# Mutational analysis of a minibinder against a Bacillus DUF4878 protein

The target was a DUF4878 domain-containing protein from Bacillus.

Target sequence: MGKLSKKKYGVLTCMVFALGISGCGVEKKKEDENAKAKKEVEKVISDQVKAFNQKDTDAYMKTYSKDIFVYDAIKEENENLLDEYDVKITIDRMKVLSINDKYATIEAKTTAKNKDKSVEYTDNVVKTRFVLEKEKDKWVITSQGMLTAETLDGESLLKERTKKES

Starting binder: MPVEFYLRMMKRMPELVREVLDDPDASPEARRRKAKELLEILDFGNAEAMDLSEDEIFDRLRAVLQ

Modelled complex:
């Protein structure tokens, strides 16, 4: 923003062209902070998947804010899933959609496969959007929702969901 | 998360929606925040779900109870 830097340009006493562009640490520092924050946000999603695959509910729940309304519901349904299936999740792709010093939005595409062949299960690919907030110095998930769900063959599972009621 | 996580959360939606709508002690801000959390679980086909007006958020939640 031109507004933020106009009053401070007088402090940079070197040649305006050469130092204003190459010596402007504020712009480069902000770009470095955003890149670091993107990696931290991606790590939260990776940590959640790792915790789920390890069946570690405590680690799984640490990726969520403790202040969200659905915290206990999320924990209960995660535990129920871990009891019923032996599902492993791989991350196919992640993309940070937006990020600032307090909030982030990230999409992840994941594949879930059940390893317990004695239980009927439809392997699936889900695209999820997460909202994260920075609490103190830690990024945590405050919201998540399913954008798409498909079988491995690409058949949509969402039409079945809307028709039948989970 | 696998699709089953979201489907199970969807099964809980009527109870969760009633908790939000019927909590007499919640501040308007807290009620709105909880309502947005639930709506994001229910209706994420659209990136603008988080930008809905308060009235539209509550109308969509009430529809879950019908």
């Amino acid at each position: 923003m031109g507004k933020l830097s106009k009053k401070k340009y007088g402090v940079l006493t070197c040649m305006v062209f050469a130092l204003g562009i190459s010596g402007c640490g504020v712009e480069k520092k902000k770009e470095d902070e955003n890149a670091k924050a993107k990696k931290e946000v991606e790590k939260v999603i990776s940590d959640q998947v790792k915790a789920f695959n390890q069946k570690d509910t405590d680690a799984y729940m640490k990726t969520y804010s403790k202040d969200i309304f659905v915290y206990d519901a999320i924990k209960e349904e995660n535990e129920n899933l871990l009891d019923e299936y032996d599902v492993k999740i791989t991350i196919d792709r992640m993309k940070v959609l937006s990020i600032n010093d307090k909030y982030a939005t990230i999409e992840a595409k994941t594949t879930a496969k059940n390893k317990d062949k004695s239980v009927e299960y439809t392997d699936n690919v889900v695209k999820t959007r997460f909202v994260l907030e920075k609490e103190k110095d830690k990024w945590v998930i405050t919201s998540q929702g399913m954008l798409t769900a498909e079988t491995l063959d690409g058949e949509s599972l969402l039409k079945e969901r809307t028709k039948k009621e989970s | 998360m696998p699709v089953e996580f979201y489907l199970r959360m969807m099964k809980r939606m009527p109870e969760l929606v009633r908790e939000v709508l019927d909590d007499p002690d919640a501040s308007p801000e807290a009620r709105r925040r909880k309502a947005k959390e639930l709506l994001e679980i229910l209706d994420f086909g659209n990136a603008e779900a988080m930008d809905l007006s308060e009235d539209e958020i509550f109308d969509r939640l009430r529809a879950v109870l019908q």

Every structure and outcome described here was a computational prediction, not a laboratory measurement.

## The N-terminus and the contacts around target Phe69

The first mutant combined M1V, L16A and E37D. Binder Met1 had rested against target Phe52 and Tyr60, while binder Leu16 and Glu37 met target Phe69, with Glu37 also hydrogen-bonding to the backbone there. The predicted effect on binding was strongly unfavorable. Binder Val1 lost Phe52, Ala16 only grazed Phe69, and Asp37 kept just its backbone bond to Phe69. Shortening all three side chains probably left aromatic surface uncovered.

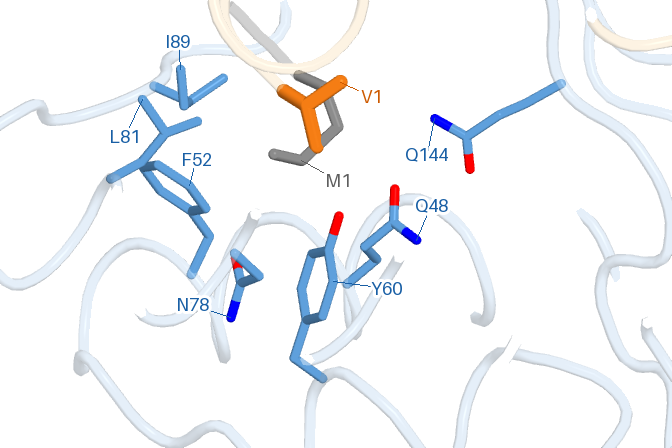
M1V near target Phe52 and Tyr60, with the old side chain gray, the new one orange and target residues blue. In every panel, a dashed line is a polar contact in that particular model; the discussion ignores those that don't recur across predictions.

E37D was next joined by M10Y and N46S. Binder Glu37 lay along target residues 68–70, Met10 brushed target Arg161, and Asn46 had no regular partner. Carrying these mutations, the binder was expected to attach less firmly. Its Tyr10 hydrogen-bonded to Arg161 and Ser46 skimmed target Arg129, but Asp37 lost steady contact, suggesting that aspartate was too short.

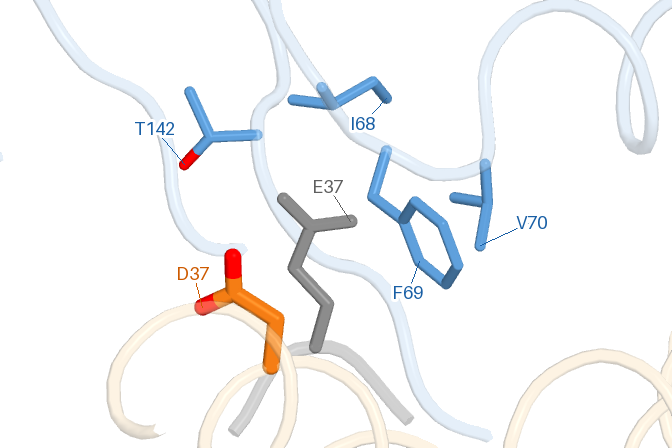
E37D beside target Ile68, Phe69 and Val70.

## The target strands

L39R and M50Q replaced two binder residues without lasting target contacts. The modelled complex seemed more tightly bound, and this mutant became the incumbent. Binder Arg39 remained unengaged, whereas Gln50 packed against target Arg129 and Val131 and hydrogen-bonded to Arg129's side chain and backbone. An amide offers bonds that methionine cannot, making Gln50 the likelier contributor, although it was not tested alone.

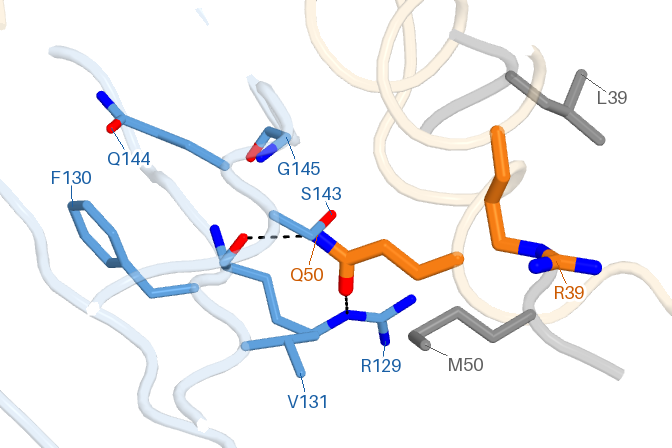
M50Q and L39R, with target Arg129, Val131 and Ser143.

Y6R and E37K followed. Binder Tyr6 had lain against target Val126 and Met146 and hydrogen-bonded to Thr128 and Gln144; binder Glu37 touched target Phe69. The computed effect on binding was unfavorable. Binder Lys37 kept its contact, but Arg6 met only target Met146 and Leu158. A flexible, charged chain was probably a poor substitute for a ring that both packed and positioned a hydroxyl.

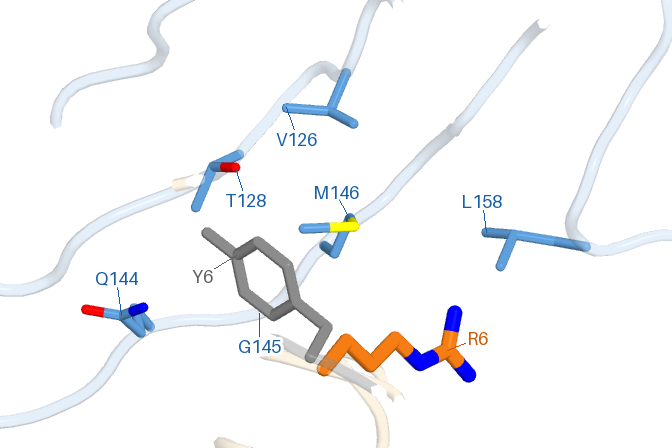
Y6R among target Val126, Thr128, Gln144 and Met146.

The next mutant carried V3L, E40Q and D43A. Binder Val3 had contacted target Asn124 and Ala149, binder Glu40 lay along target residues 68–70, and binder Asp43 along 143–146. This design was predicted to attach more firmly and became the incumbent. Its Leu3 reached target Leu157, Gln40 bonded to the backbone of target Thr142, and Ala43 retained only the backbone pairing with target Met146. Added hydrophobic contact and fewer charges to bury could both have helped.

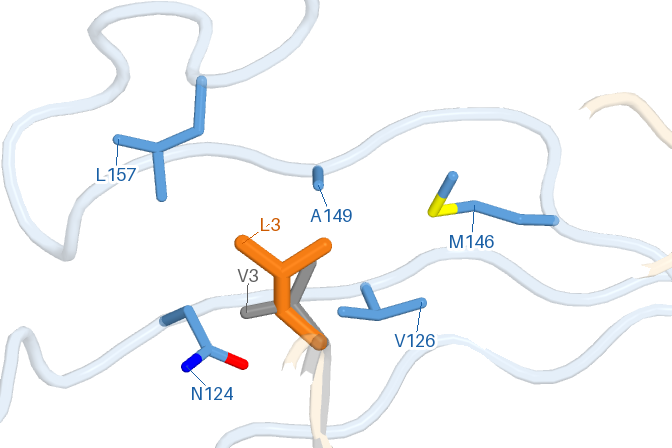
V3L beside target Asn124, Ala149 and Leu157.

M10L and A63S altered binder Met10, which grazed target Met146, and Ala63, which had no partner. The predicted complex seemed about as tightly bound. Neither new residue held a contact, consistent with peripheral positions.

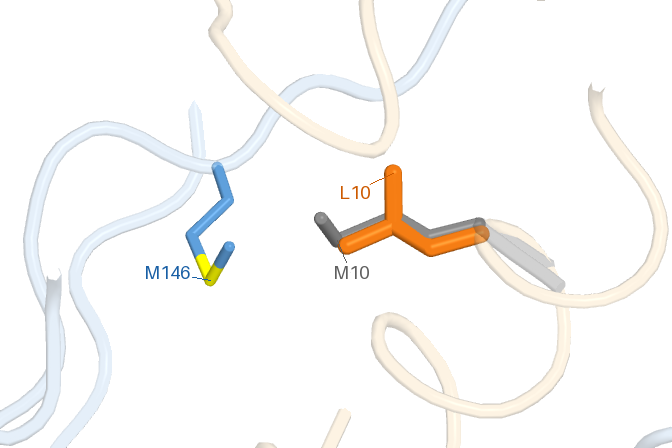
M10L near target Met146.

## The hydrophobic patches at target Phe52 and Ile74

M1L, P2Q and L16V were tried together. Binder Met1 and Pro2 had covered target Phe52, with Pro2 also meeting Leu81, Val87 and Ile89; binder Leu16 spanned target Phe69 and Ala73. The modelled effect on binding was unfavorable. Binder Leu1 shifted toward target Val49 and Phe130, Gln2 exchanged packing for a hydrogen bond to target Tyr121, and Val16 lost Ala73. As with the first mutant, uncovering Phe52 was a plausible cost.

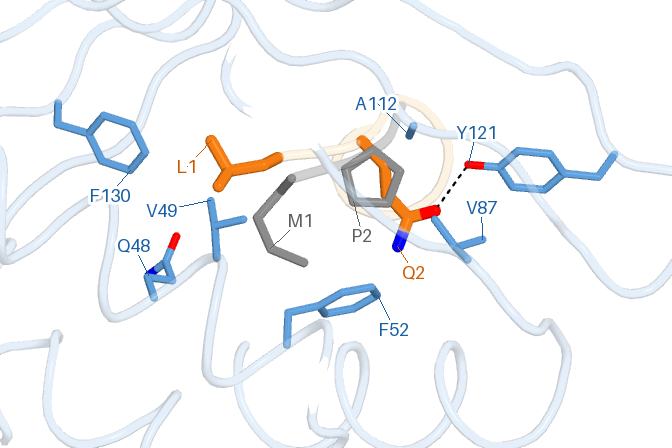
M1L and P2Q, with target Val49, Phe52, Tyr121 and Phe130.

A26D, E37R and F44M changed the binder's unengaged Ala26, its Glu37 on target Phe69, and its Phe44 on target Val70 and Ile74. The binder was expected to attach with similar firmness. Its Asp26 stayed free, Arg37 kept Phe69, and Met44 kept only Ile74, apparently enough for this hydrophobic site.

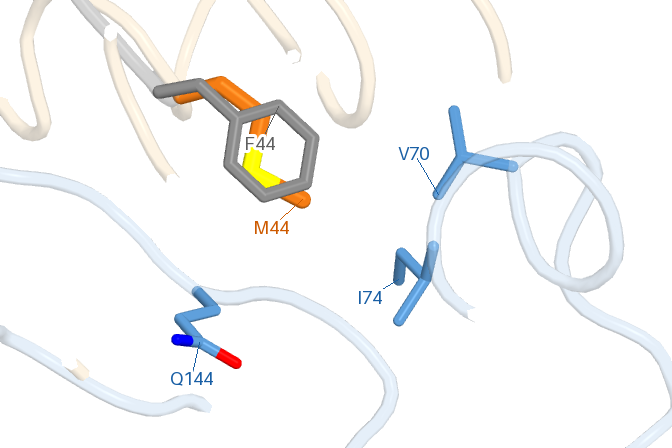
F44M with target Val70, Ile74 and Gln144.

E37R and F44M were then combined with E19K, at a binder glutamate that skimmed target Phe69. The computed complex again seemed about as tight. Binder Lys19 remained equally marginal, suggesting that its charge mattered little.

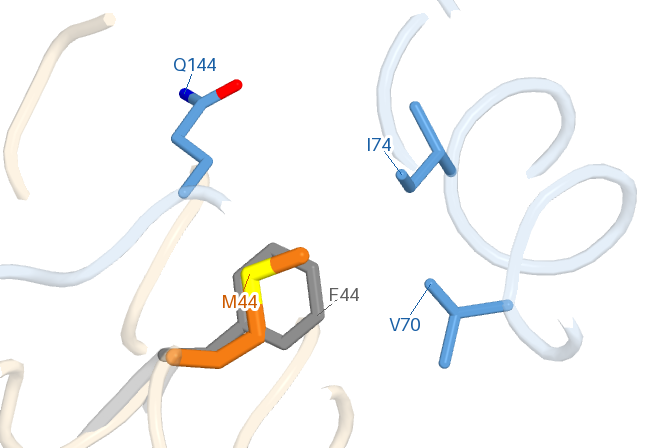
F44M near target Val70 and Ile74.

Another mutant carried only E37R and F44M, at the binder's contacts with target Phe69, Val70 and Ile74. The predicted effect on binding was essentially null. Binder Arg37 and Met44 made the same contacts as in the preceding mutants, so the accompanying A26D and E19K had probably concealed no benefit or penalty.

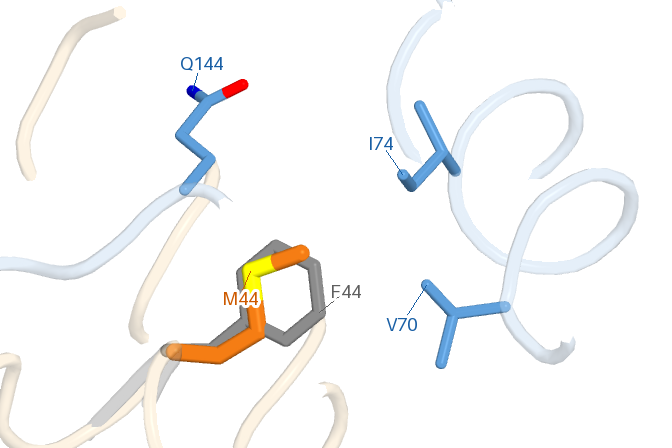
F44M beside target Val70, Ile74 and Gln144.

## The binder's second and third helices and their neighbors

A43S, D51P and A63S came next. Binder Ala43 had paired with the backbone of target Met146, binder Asp51 formed a salt bridge with target Arg129, and binder Ala63 was unengaged. This mutant was predicted to attach far less firmly. Both interactions vanished, and binder Tyr6 lost packing against target Val126 and Thr128. A63S had been tolerated earlier, so suspicion fell on the other mutations, particularly proline, which removed a charge and may have distorted the third helix.

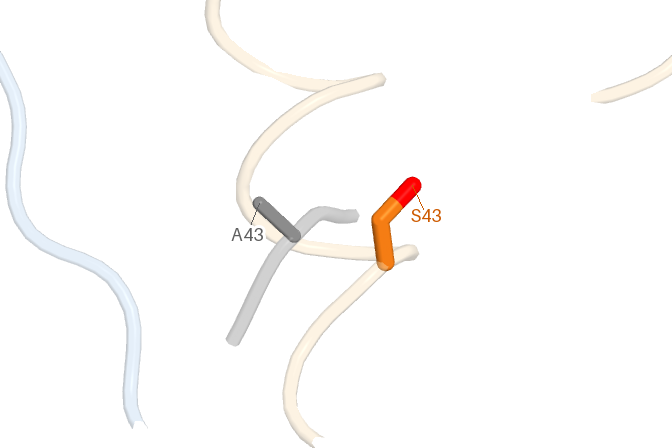
A43S, with the old binder laid onto the new pose and no target residue close enough to draw.

E19K and E37R reversed two binder charges beside target Phe69, which Glu19 brushed and Glu37 lay against. The modelled complex seemed about as tightly bound. Contacts were unchanged, plausibly because a long side chain of either charge could rest against the ring.

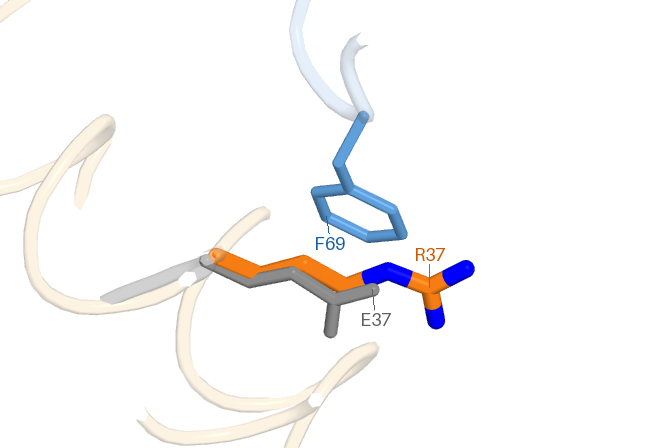
E37R beside target Phe69.

I41L and L42G altered binder Ile41, which touched target Phe69, and Leu42, which had no steady target contact. The computed effect on binding was strongly unfavorable. Binder Leu41 left Phe69 and only grazed target Val70 and Gln144, while Gly42 made no contact. Glycine may have destabilized the second helix, or leucine's different branching may have fitted poorly.

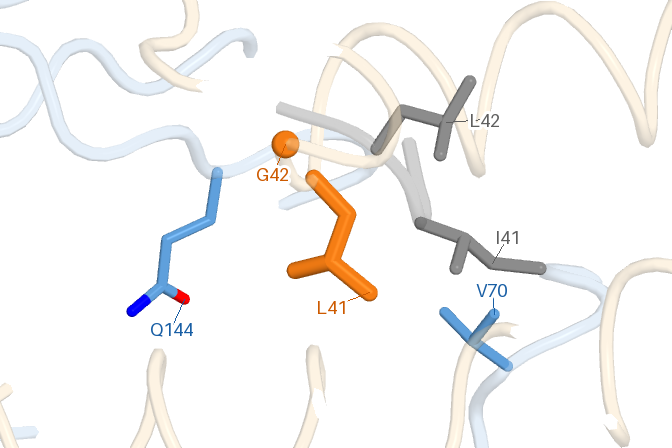
I41L and L42G near target Val70 and Gln144, with the old binder laid onto the new pose.

M9F and Q50T changed binder Met9, nestled against target Ala73, Ile74 and Glu77, and binder Gln50, hydrogen-bonded to target Arg129 and Ser143. The binder was expected to attach less firmly. Its Phe9 moved toward target Val70, leaving Ile74 and Glu77, and Thr50 lost the hydrogen bonds. The rigid ring probably fitted less well, and threonine seemed too short.

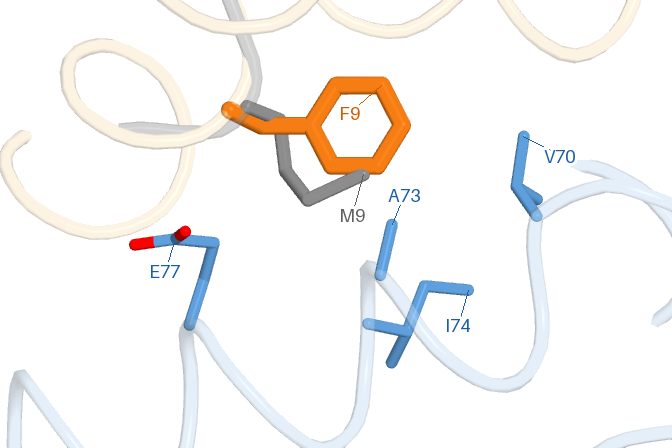
M9F among target Val70, Ala73, Ile74 and Glu77.

F44M was also paired with L61G. Binder Phe44 lay on target Val70 and Ile74, whereas binder Leu61, in the fourth helix, had no target partner. The predicted complex seemed more tightly bound, and this mutant became the incumbent. Binder Met44 kept Ile74, Gln40 switched its bond from target Thr142 to the Phe69 backbone, and Gly45 bonded to target Arg161. The contacts did not readily explain the gain: Gly61 made none, and earlier F44M mutants had shown the same switch without benefit.

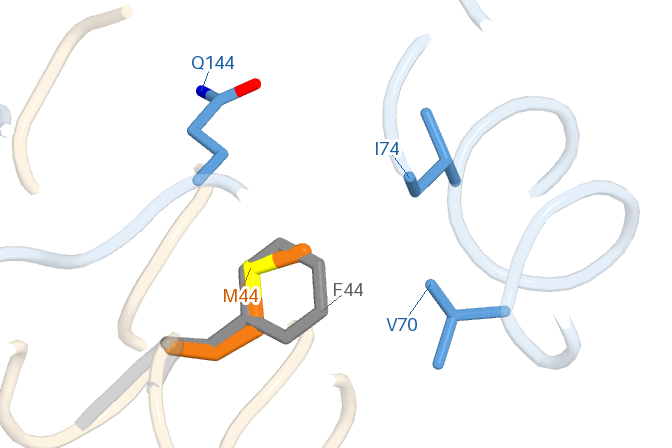
F44M with target Val70, Ile74 and Gln144.

L3N and A43V replaced binder Leu3, against target Asn124, Ala149 and Leu157, and binder Ala43, paired with the target Met146 backbone. The modelled effect on binding was essentially null. Binder Asn3 kept those neighbors and hydrogen-bonded to target Arg161, while Val43 preserved the pairing and touched target Gly145. Losses elsewhere, including binder Gly45's bond to Arg161, may have offset these additions.

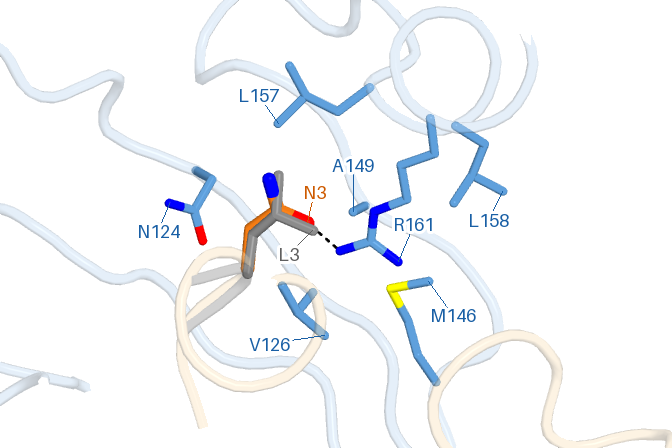
L3N among target Asn124, Ala149, Leu157 and Arg161.

## The interface as a whole

The best design carried V3L, L39R, E40Q, D43A, F44M, M50Q and L61G. It was predicted to bind far better than the starting binder, with a confidently modelled interface.

Final binder: MPLEFYLRMMKRMPELVREVLDDPDASPEARRRKAKELRQILAMGNAEAQDLSEDEIFDRGRAVLQ

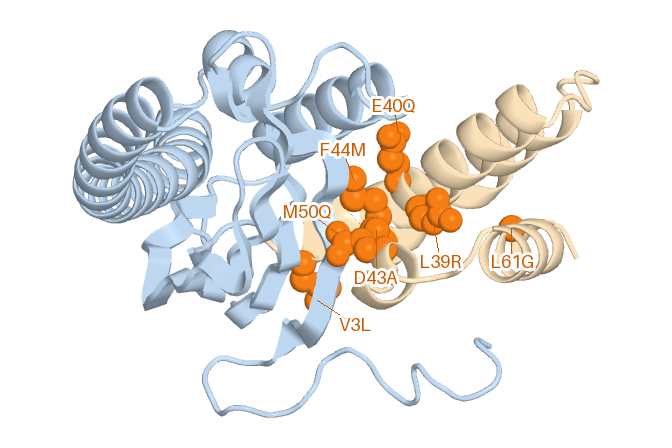
The final complex, with the target pale blue, the binder pale orange and the side chains that differ from the start as orange spheres.

Although mutations were always tested in groups, the predictions favored a consistent arrangement. Binder Met1 and Pro2 covered the hydrophobic patch around target Phe52, and binder Tyr6 supplied a ring and hydroxyl at target Val126, Thr128 and Gln144. Flexible Met9 and full-length Leu16 and Ile41 on the binder suited the surface from target Phe69 to Ile74, as did methionine or phenylalanine at 44. Binder Arg8 and Arg12, never varied, complemented target Glu76, Glu77 and Glu84.

Target Arg129 was best served by a long amide at binder position 50 and an acid at 51. Neutral Gln40 was favored alongside alanine or valine at 43, whose backbone paired with target Met146. Binder position 3 accepted leucine or asparagine, and 37 accepted glutamate or arginine. The predictions argued against combinations that shortened binder residues 16, 37 or 50, replaced Met1, Pro2 or Tyr6, added a ring at 9, or introduced glycine at 42 or proline at 51.